# Design review: a minibinder for a zinicin-like metallopeptidase

The target is a zinicin-like metallopeptidase from Actinomycetes.

Target sequence: MPSDLPVYRSRAQAFDDLVLDAVERLERLWARELANVDFLVEDVPPVPPHGELSETIPFSRLETGPEDRARIVVYRRPVEIRTKDPDEMALLVHEAVVEEVANLLGMEPESVDPEN

Starting binder sequence: PRVRVVIERIPDGVQVDLSMRPEDVASEAELRRIAAAGVQIGIAALRELTGTSPETPLPVRSRVLRTEREDEEAAAAGGPARPIFIHIRVRPDQ

Backbone model:
Amino acid sequence: MPSDLPVYRSRAQAFDDLVLDAVERLERLWARELANVDFLVEDVPPVPPHGELSETIPFSRLETGPEDRARIVVYRRPVEIRTKDPDEMALLVHEAVVEEVANLLGMEPESVDPEN
Amino acid sequence: PRVRVVIERIPDGVQVDLSMRPEDVASEAELRRIAAAGVQIGIAALRELTGTSPETPLPVRSRVLRTEREDEEAAAAGGPARPIFIHIRVRPDQ
């Protein structure tokens, strides 16, 4: 009865841990600026309306959500397609979060996390 | 609504994972209430792990991550195909 065994963290949940790690690192630097930001994970980016072609597949997006809160969404499938190596995956996730925080704050990514 | 709760110790804190079926959640407001309850569970668990009495202030930092996506492994094992997870980390604010 494999389904009756102790709960295992799925690959999707392991991905979520990488996002949490990245977010917590940036919150140590930008606690006030990120206090009203929601972080989410989705599997795939939305299909563009009217069938417009995108030259690149995004890893993340920044949007305005309910109650005028900023939302940073990280996409799981595009990251997993780019790499299967856990260390590279963690780096890509961190870079995606840094990029959206930089966009939110009007800064360069290097200024958001100077230690990396 | 049926919410599964998993609590685990992490370095310098506690993680609370809430999981539920999308059809069991009526609104965004309900998700926010469930997330807030999860944060309180994490704070209570942190108090127990640190031995901090109820009368002693325990400043915390918490972070909530929500997901709504397919989980093919869960579906193959007979669980929900598109679970909602709310992952909550609670750490002392130092």

The target's site combines a strand (Phe39, Leu40, Val41) with a helix on which acidic Asp16, Asp17, Asp21, Glu24 and Glu27 surround nonpolar Val19, Leu20 and Val23. The 94-residue binder meets it mainly through its third and fourth strands. All structures and outcomes here are computed predictions, with nothing measured.

Each mutant is made from the best design so far and compared with it. Mutated positions always belong to the binder.

## 1. Arg63Ile

Arg63, on the third strand, lies against target Val23, Glu24 and Phe39 and forms a salt bridge with Glu27. After Arg63Ile, the predicted interface is far less stable. The mutant cannot be placed reliably, perhaps because isoleucine lacks both the reach and the charge to engage target Glu27.

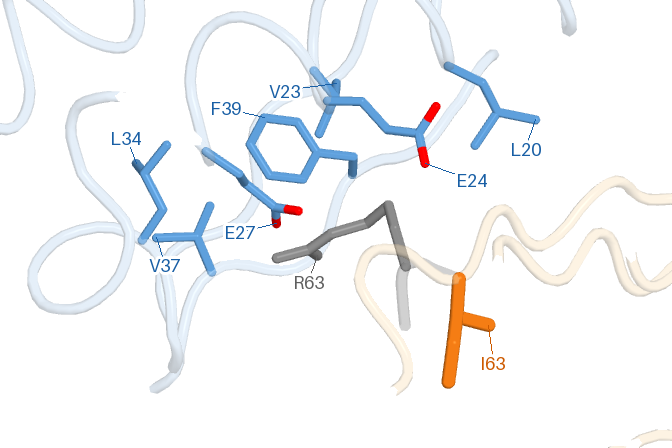
Arg63Ile laid onto the earlier pose near target Val23, Glu27 and Phe39, with the old side chain gray, the new one orange and target residues blue. Dashes in these pictures mark polar contacts in a single prediction; a bond that most other predictions lack is treated as absent in the text.

## 2. Glu68Val

Glu68, on the same strand, only grazes target Val41 and Glu42. With Glu68Val, the binder's modelled hold is essentially unchanged. A backbone hydrogen bond forms with target Val41, possibly offset by hydrogen bonds lost to target Ser10 and Arg76.

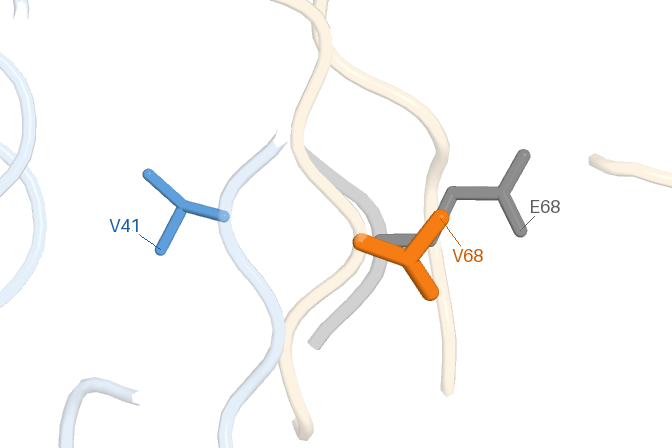
Glu68Val beside target Val41.

## 3. Leu65Ala

Leu65 sits between the target's helix and strand, touching Asp16, Val19, Leu20, Phe39, Leu40 and Val41. Leu65Ala is predicted to hinder binding. Alanine reaches only target Leu20, probably leaving this largely hydrophobic pocket underfilled.

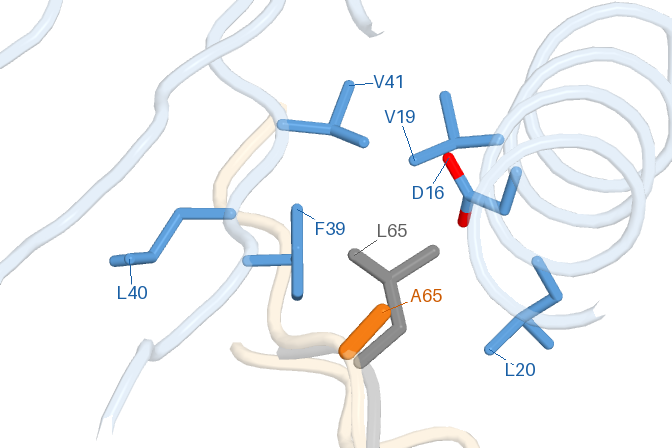
Leu65Ala among target Val19, Leu20, Phe39 and Val41.

## 4. Arg89Ser

Arg89, on the fourth strand, rests on target Leu20 and forms salt bridges with Asp17, Asp21 and Glu24. Introducing Arg89Ser loosens the binder's computed grip. Serine offers just a hydrogen bond to target Glu24, apparently a poor substitute for a charged group spanning the acidic patch.

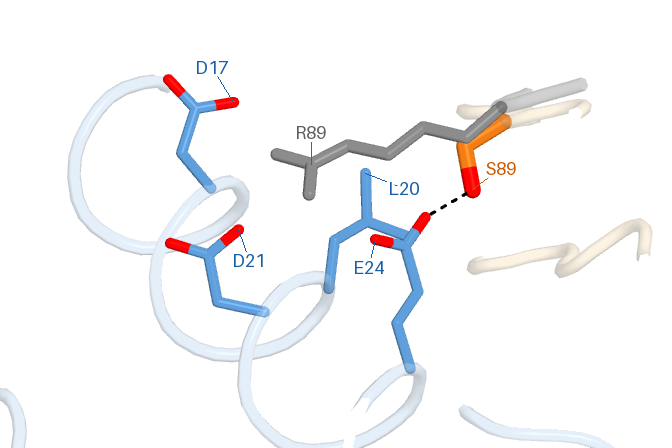
Arg89Ser facing target Asp17, Leu20, Asp21 and Glu24.

## 5. Arg66Phe

Arg66 pairs its backbone with target Phe39 and Val41, while its charge lies near target Arg71. For Arg66Phe, we would expect much weaker binding than for the best design so far. No dependable binding arrangement emerges. Phenylalanine could in principle keep the backbone bonds, so the contacts do not explain the loss.

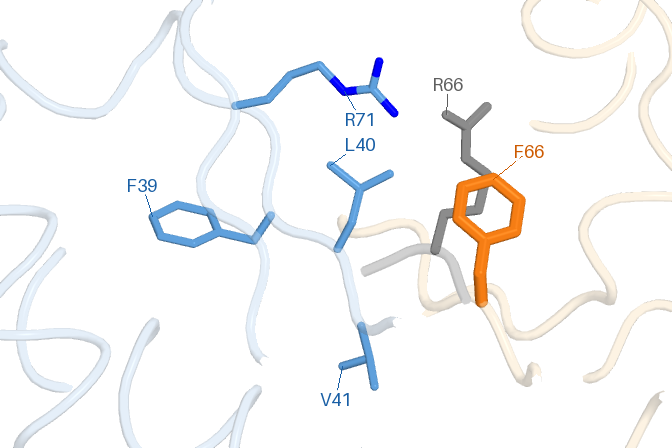
Arg66Phe laid onto the earlier pose beside target Phe39, Leu40, Val41 and Arg71.

## 6. Glu70Asp

Glu70, late in the third strand, makes backbone hydrogen bonds to target Asp43 and Arg76, with its negative charge close to that aspartate. Glu70Asp is predicted to be neutral for binding. Both the bond and the charge clash with target Asp43 persist, suggesting that side-chain length matters little here.

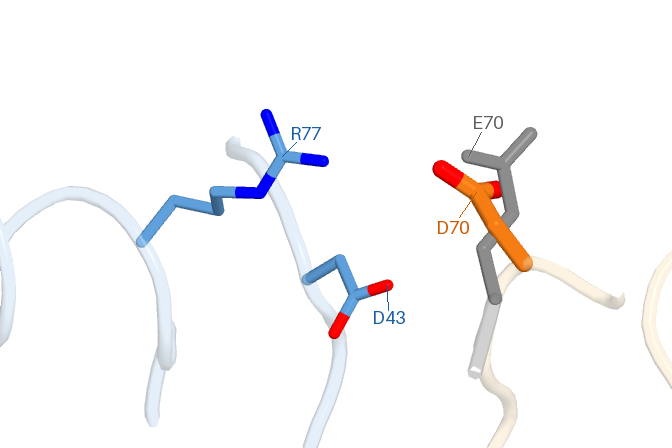
Glu70Asp near target Asp43 and Arg77.

## 7. Leu65Trp

Leu65 fills the pocket lined by target Val19, Leu20 and Phe39. After Leu65Trp, the modelled interface is less stable. Tryptophan hydrogen-bonds to the backbone of target Phe39, but the binder shifts and its Arg66 loses backbone pairing with that residue. The ring is probably too bulky for the strands to stay fully paired.

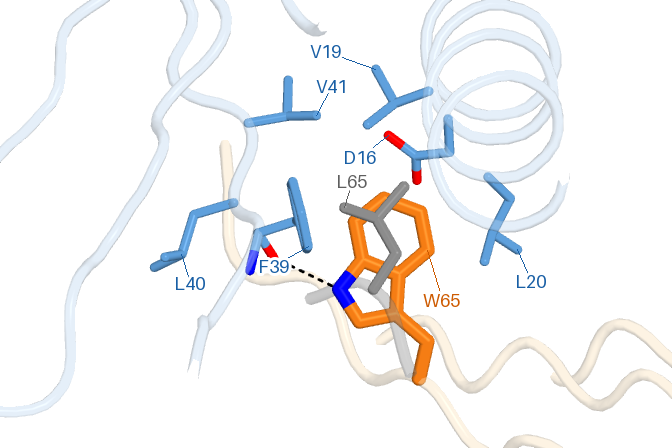
Leu65Trp among target Val19, Leu20, Phe39 and Val41.

## 8. Arg63Lys/Glu70Leu

Arg63 pairs with target Glu27, and Glu70 bonds to target Asp43 and Arg76. With Arg63Lys/Glu70Leu, the predicted hold is about the same. The binder shifts and Leu70 makes no lasting contact, but lysine keeps the salt bridge and still touches target Val23. A long cation may suffice at 63, although neither mutation is tested alone.

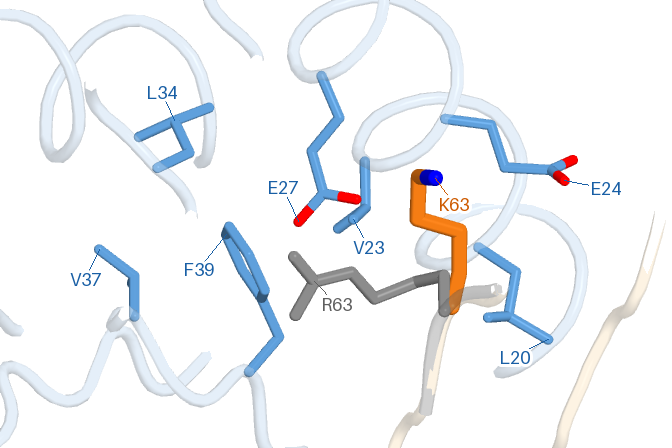
Arg63Lys near target Val23, Glu24, Glu27 and Phe39.

## 9. Arg89Lys

Arg89 links target Asp17, Asp21 and Glu24. For this binder, Arg89Lys is expected to hinder binding severely. Lysine still touches target Leu20 but bridges only to Asp21, and bonds to target Arg76 and Arg77 disappear elsewhere. Arginine's broad guanidinium group seems to matter beyond its charge, though why lysine fares worse than serine is unclear.

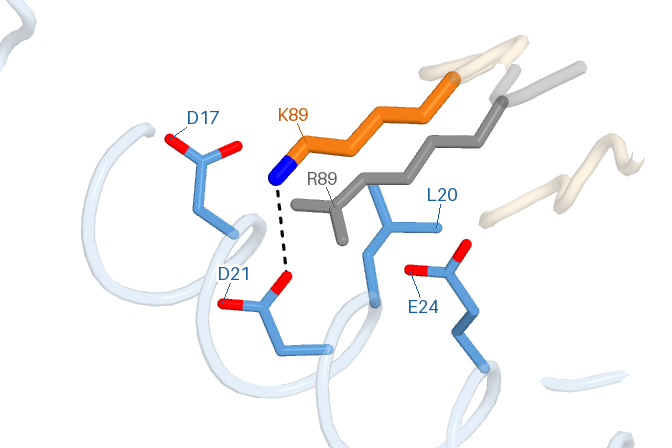
Arg89Lys facing target Asp17, Leu20, Asp21 and Glu24.

## 10. Leu65Val/Arg91Met

Leu65 occupies the hydrophobic pocket, and Arg91, on the fourth strand, forms a salt bridge with target Glu24. Grafting on Leu65Val/Arg91Met loosens the modelled grip. Valine no longer reaches target Asp16 or Val41, and methionine touches target Glu24 without pairing charges. Either loss could be responsible.

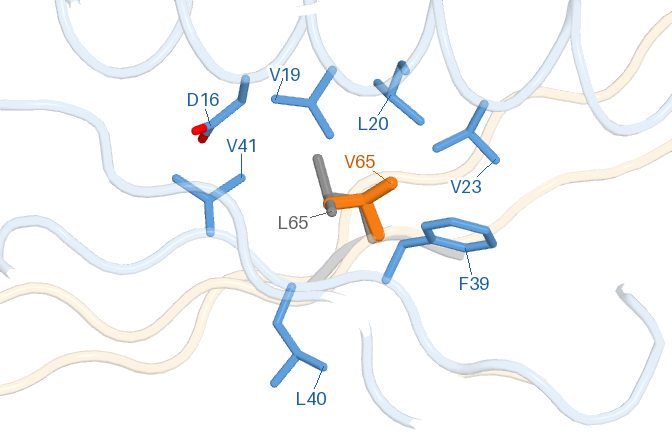
Leu65Val among target Val19, Leu20, Phe39 and Leu40.

## 11. Glu72Ala/Arg89Glu

Glu72, on the second helix, pairs with target Arg77, while Arg89 faces the target's acidic patch. For Glu72Ala/Arg89Glu, we would expect far weaker binding. The complex cannot be modelled with confidence. Repulsion between Glu89 and the patch is a likely cause, but the removal of Glu72 may contribute.

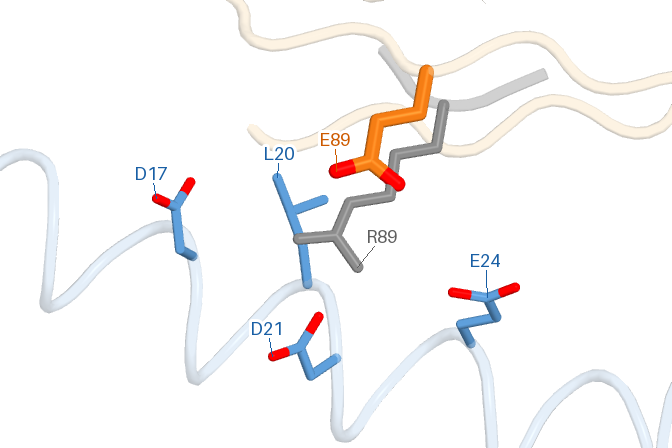
Arg89Glu with target Asp17, Leu20, Asp21 and Glu24.

## 12. Thr67Ser

Thr67, on the third strand, sits against target Asp16 and Val41. Thr67Ser is predicted to benefit binding, and this mutant replaces the starting binder as the best design so far. Serine hydrogen-bonds to target Asp16, plausibly because losing the methyl group lets the hydroxyl orient better. The gain comes despite lost contacts with target Arg11 and Gln13.

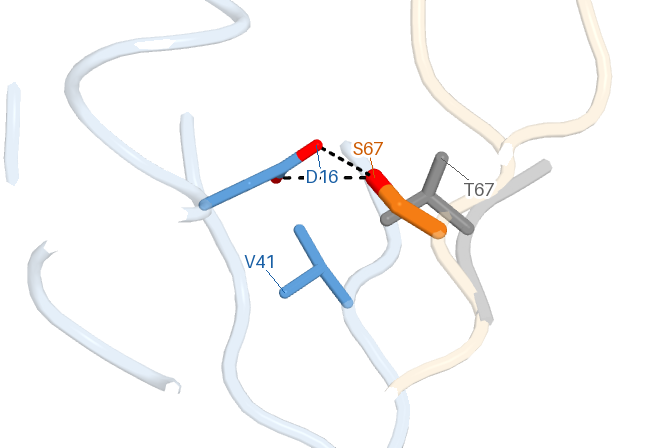
Thr67Ser beside target Asp16 and Val41.

## 13. Ser67Ala/Arg89Tyr

Ser67 bonds to target Asp16, and Arg89 now bridges target Asp21 and Glu24. After Ser67Ala/Arg89Tyr, the computed interface is much less stable. Alanine scarcely reaches the target, and tyrosine retains only the contact with target Leu20. Both positions lose polar bonds to the acidic helix, so the cost cannot be assigned to either alone.

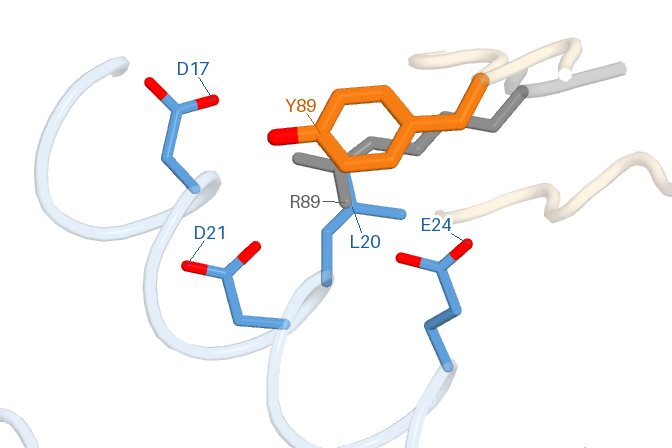
Arg89Tyr facing target Asp17, Leu20, Asp21 and Glu24.

## 14. Gln15Lys

Gln15, on the second strand, brushes target Arg9, Asp17 and Leu20. With Gln15Lys, the predicted hold stays much as it was. Lysine gains a salt bridge to target Asp17 but approaches target Arg9, which loses its bridge to the binder's own Asp17. These effects may cancel.

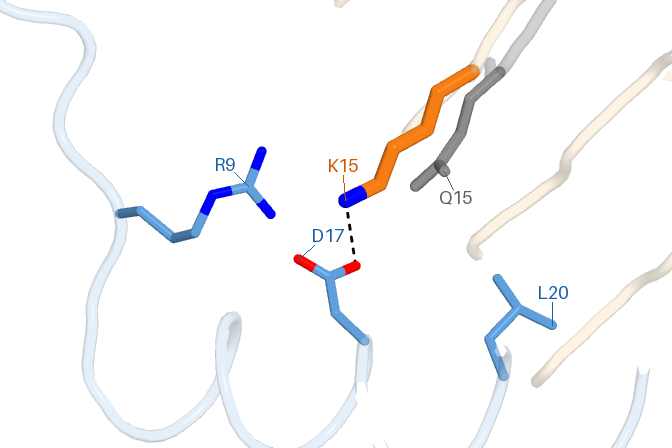
Gln15Lys near target Arg9, Asp17 and Leu20.

## 15. Asp17Asn

Binder Asp17, also on the second strand, forms a salt bridge with target Arg9. Asp17Asn helps predicted binding and is carried forward with Thr67Ser. Asparagine only skims target Gln13, while binder Gln15 gains a hydrogen bond to target Asp17. Shedding a negative charge near an acidic helix may be worth more than the lost bridge.

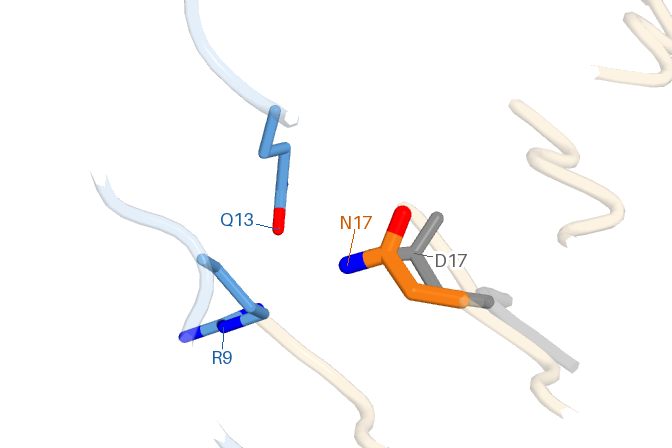
Asp17Asn near target Arg9 and Gln13.

## 16. Arg66Leu/Pro83Val

Arg66 pairs with the target strand and touches its Leu40, close to target Arg71; Pro83, on the fourth strand, has no consistent partner. Adding Arg66Leu/Pro83Val improves the modelled grip, and both mutations are kept. Leucine preserves the pairing and packing without the like-charge clash, and valine reaches target Pro6. Binder Arg63 also gains a hydrogen bond to the backbone of target Leu34. Reduced repulsion, added packing or both could explain the gain.

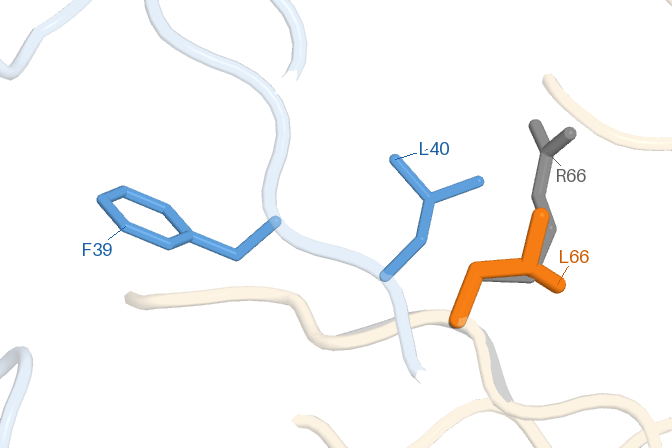
Arg66Leu beside target Phe39 and Leu40.

## 17. Arg4Asp

Arg4, on the first strand, leans on target Val7. Arg4Asp is predicted to be neutral for binding and is not kept. Aspartate makes no persistent contact and the binder shifts, suggesting that this contact with the target's loop is dispensable.

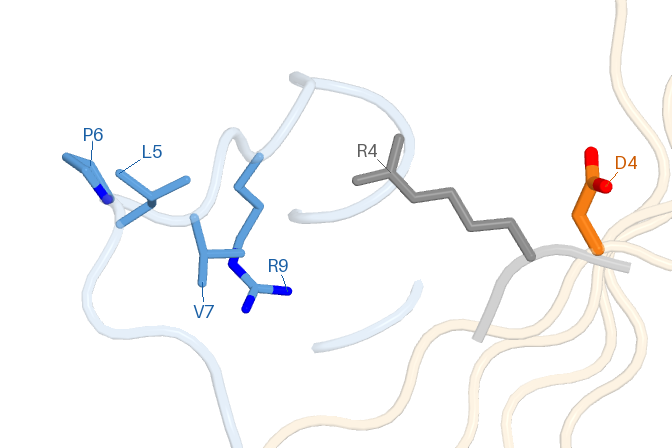
Arg4Asp near target Leu5, Pro6, Val7 and Arg9.

## The best design and what the target favors

The best design overall carries Asp17Asn/Arg66Leu/Thr67Ser/Pro83Val. Its predicted binding ranks far above that of the starting binder, and its interface is modelled with confidence.

Final binder sequence: PRVRVVIERIPDGVQVNLSMRPEDVASEAELRRIAAAGVQIGIAALRELTGTSPETPLPVRSRVLLSEREDEEAAAAGGPARVIFIHIRVRPDQ

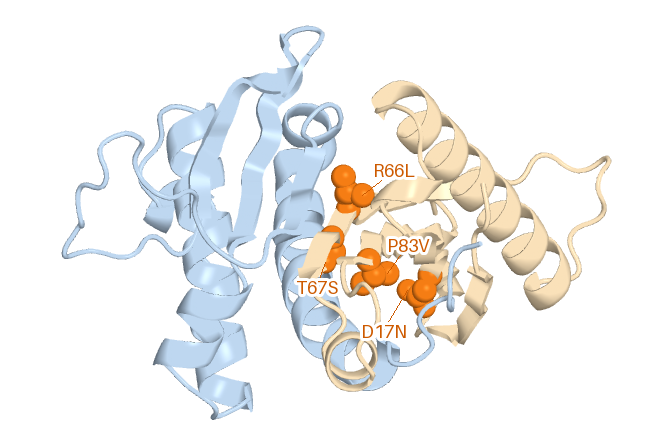
The final complex, with the target pale blue, the binder pale orange and side chains that differ from the start as orange spheres.

The predictions favor a binder strand that pairs with target Phe39 and Val41 and places leucine at position 65 in the neighboring pocket, where alanine appears too small and tryptophan too large. Against the acidic helix, they favor a long positive side chain at 63 for target Glu27, serine at 67 for target Asp16, and specifically arginine at 89 for target Asp17, Asp21 and Glu24.

Around that core, they prefer neutral asparagine at binder position 17, and leucine at 66 together with valine at 83. Binder positions 4, 15, 68 and 70 tolerate the substitutions tried. The predictions argue most strongly against isoleucine at 63, phenylalanine at 66 and replacing Arg89, even with lysine.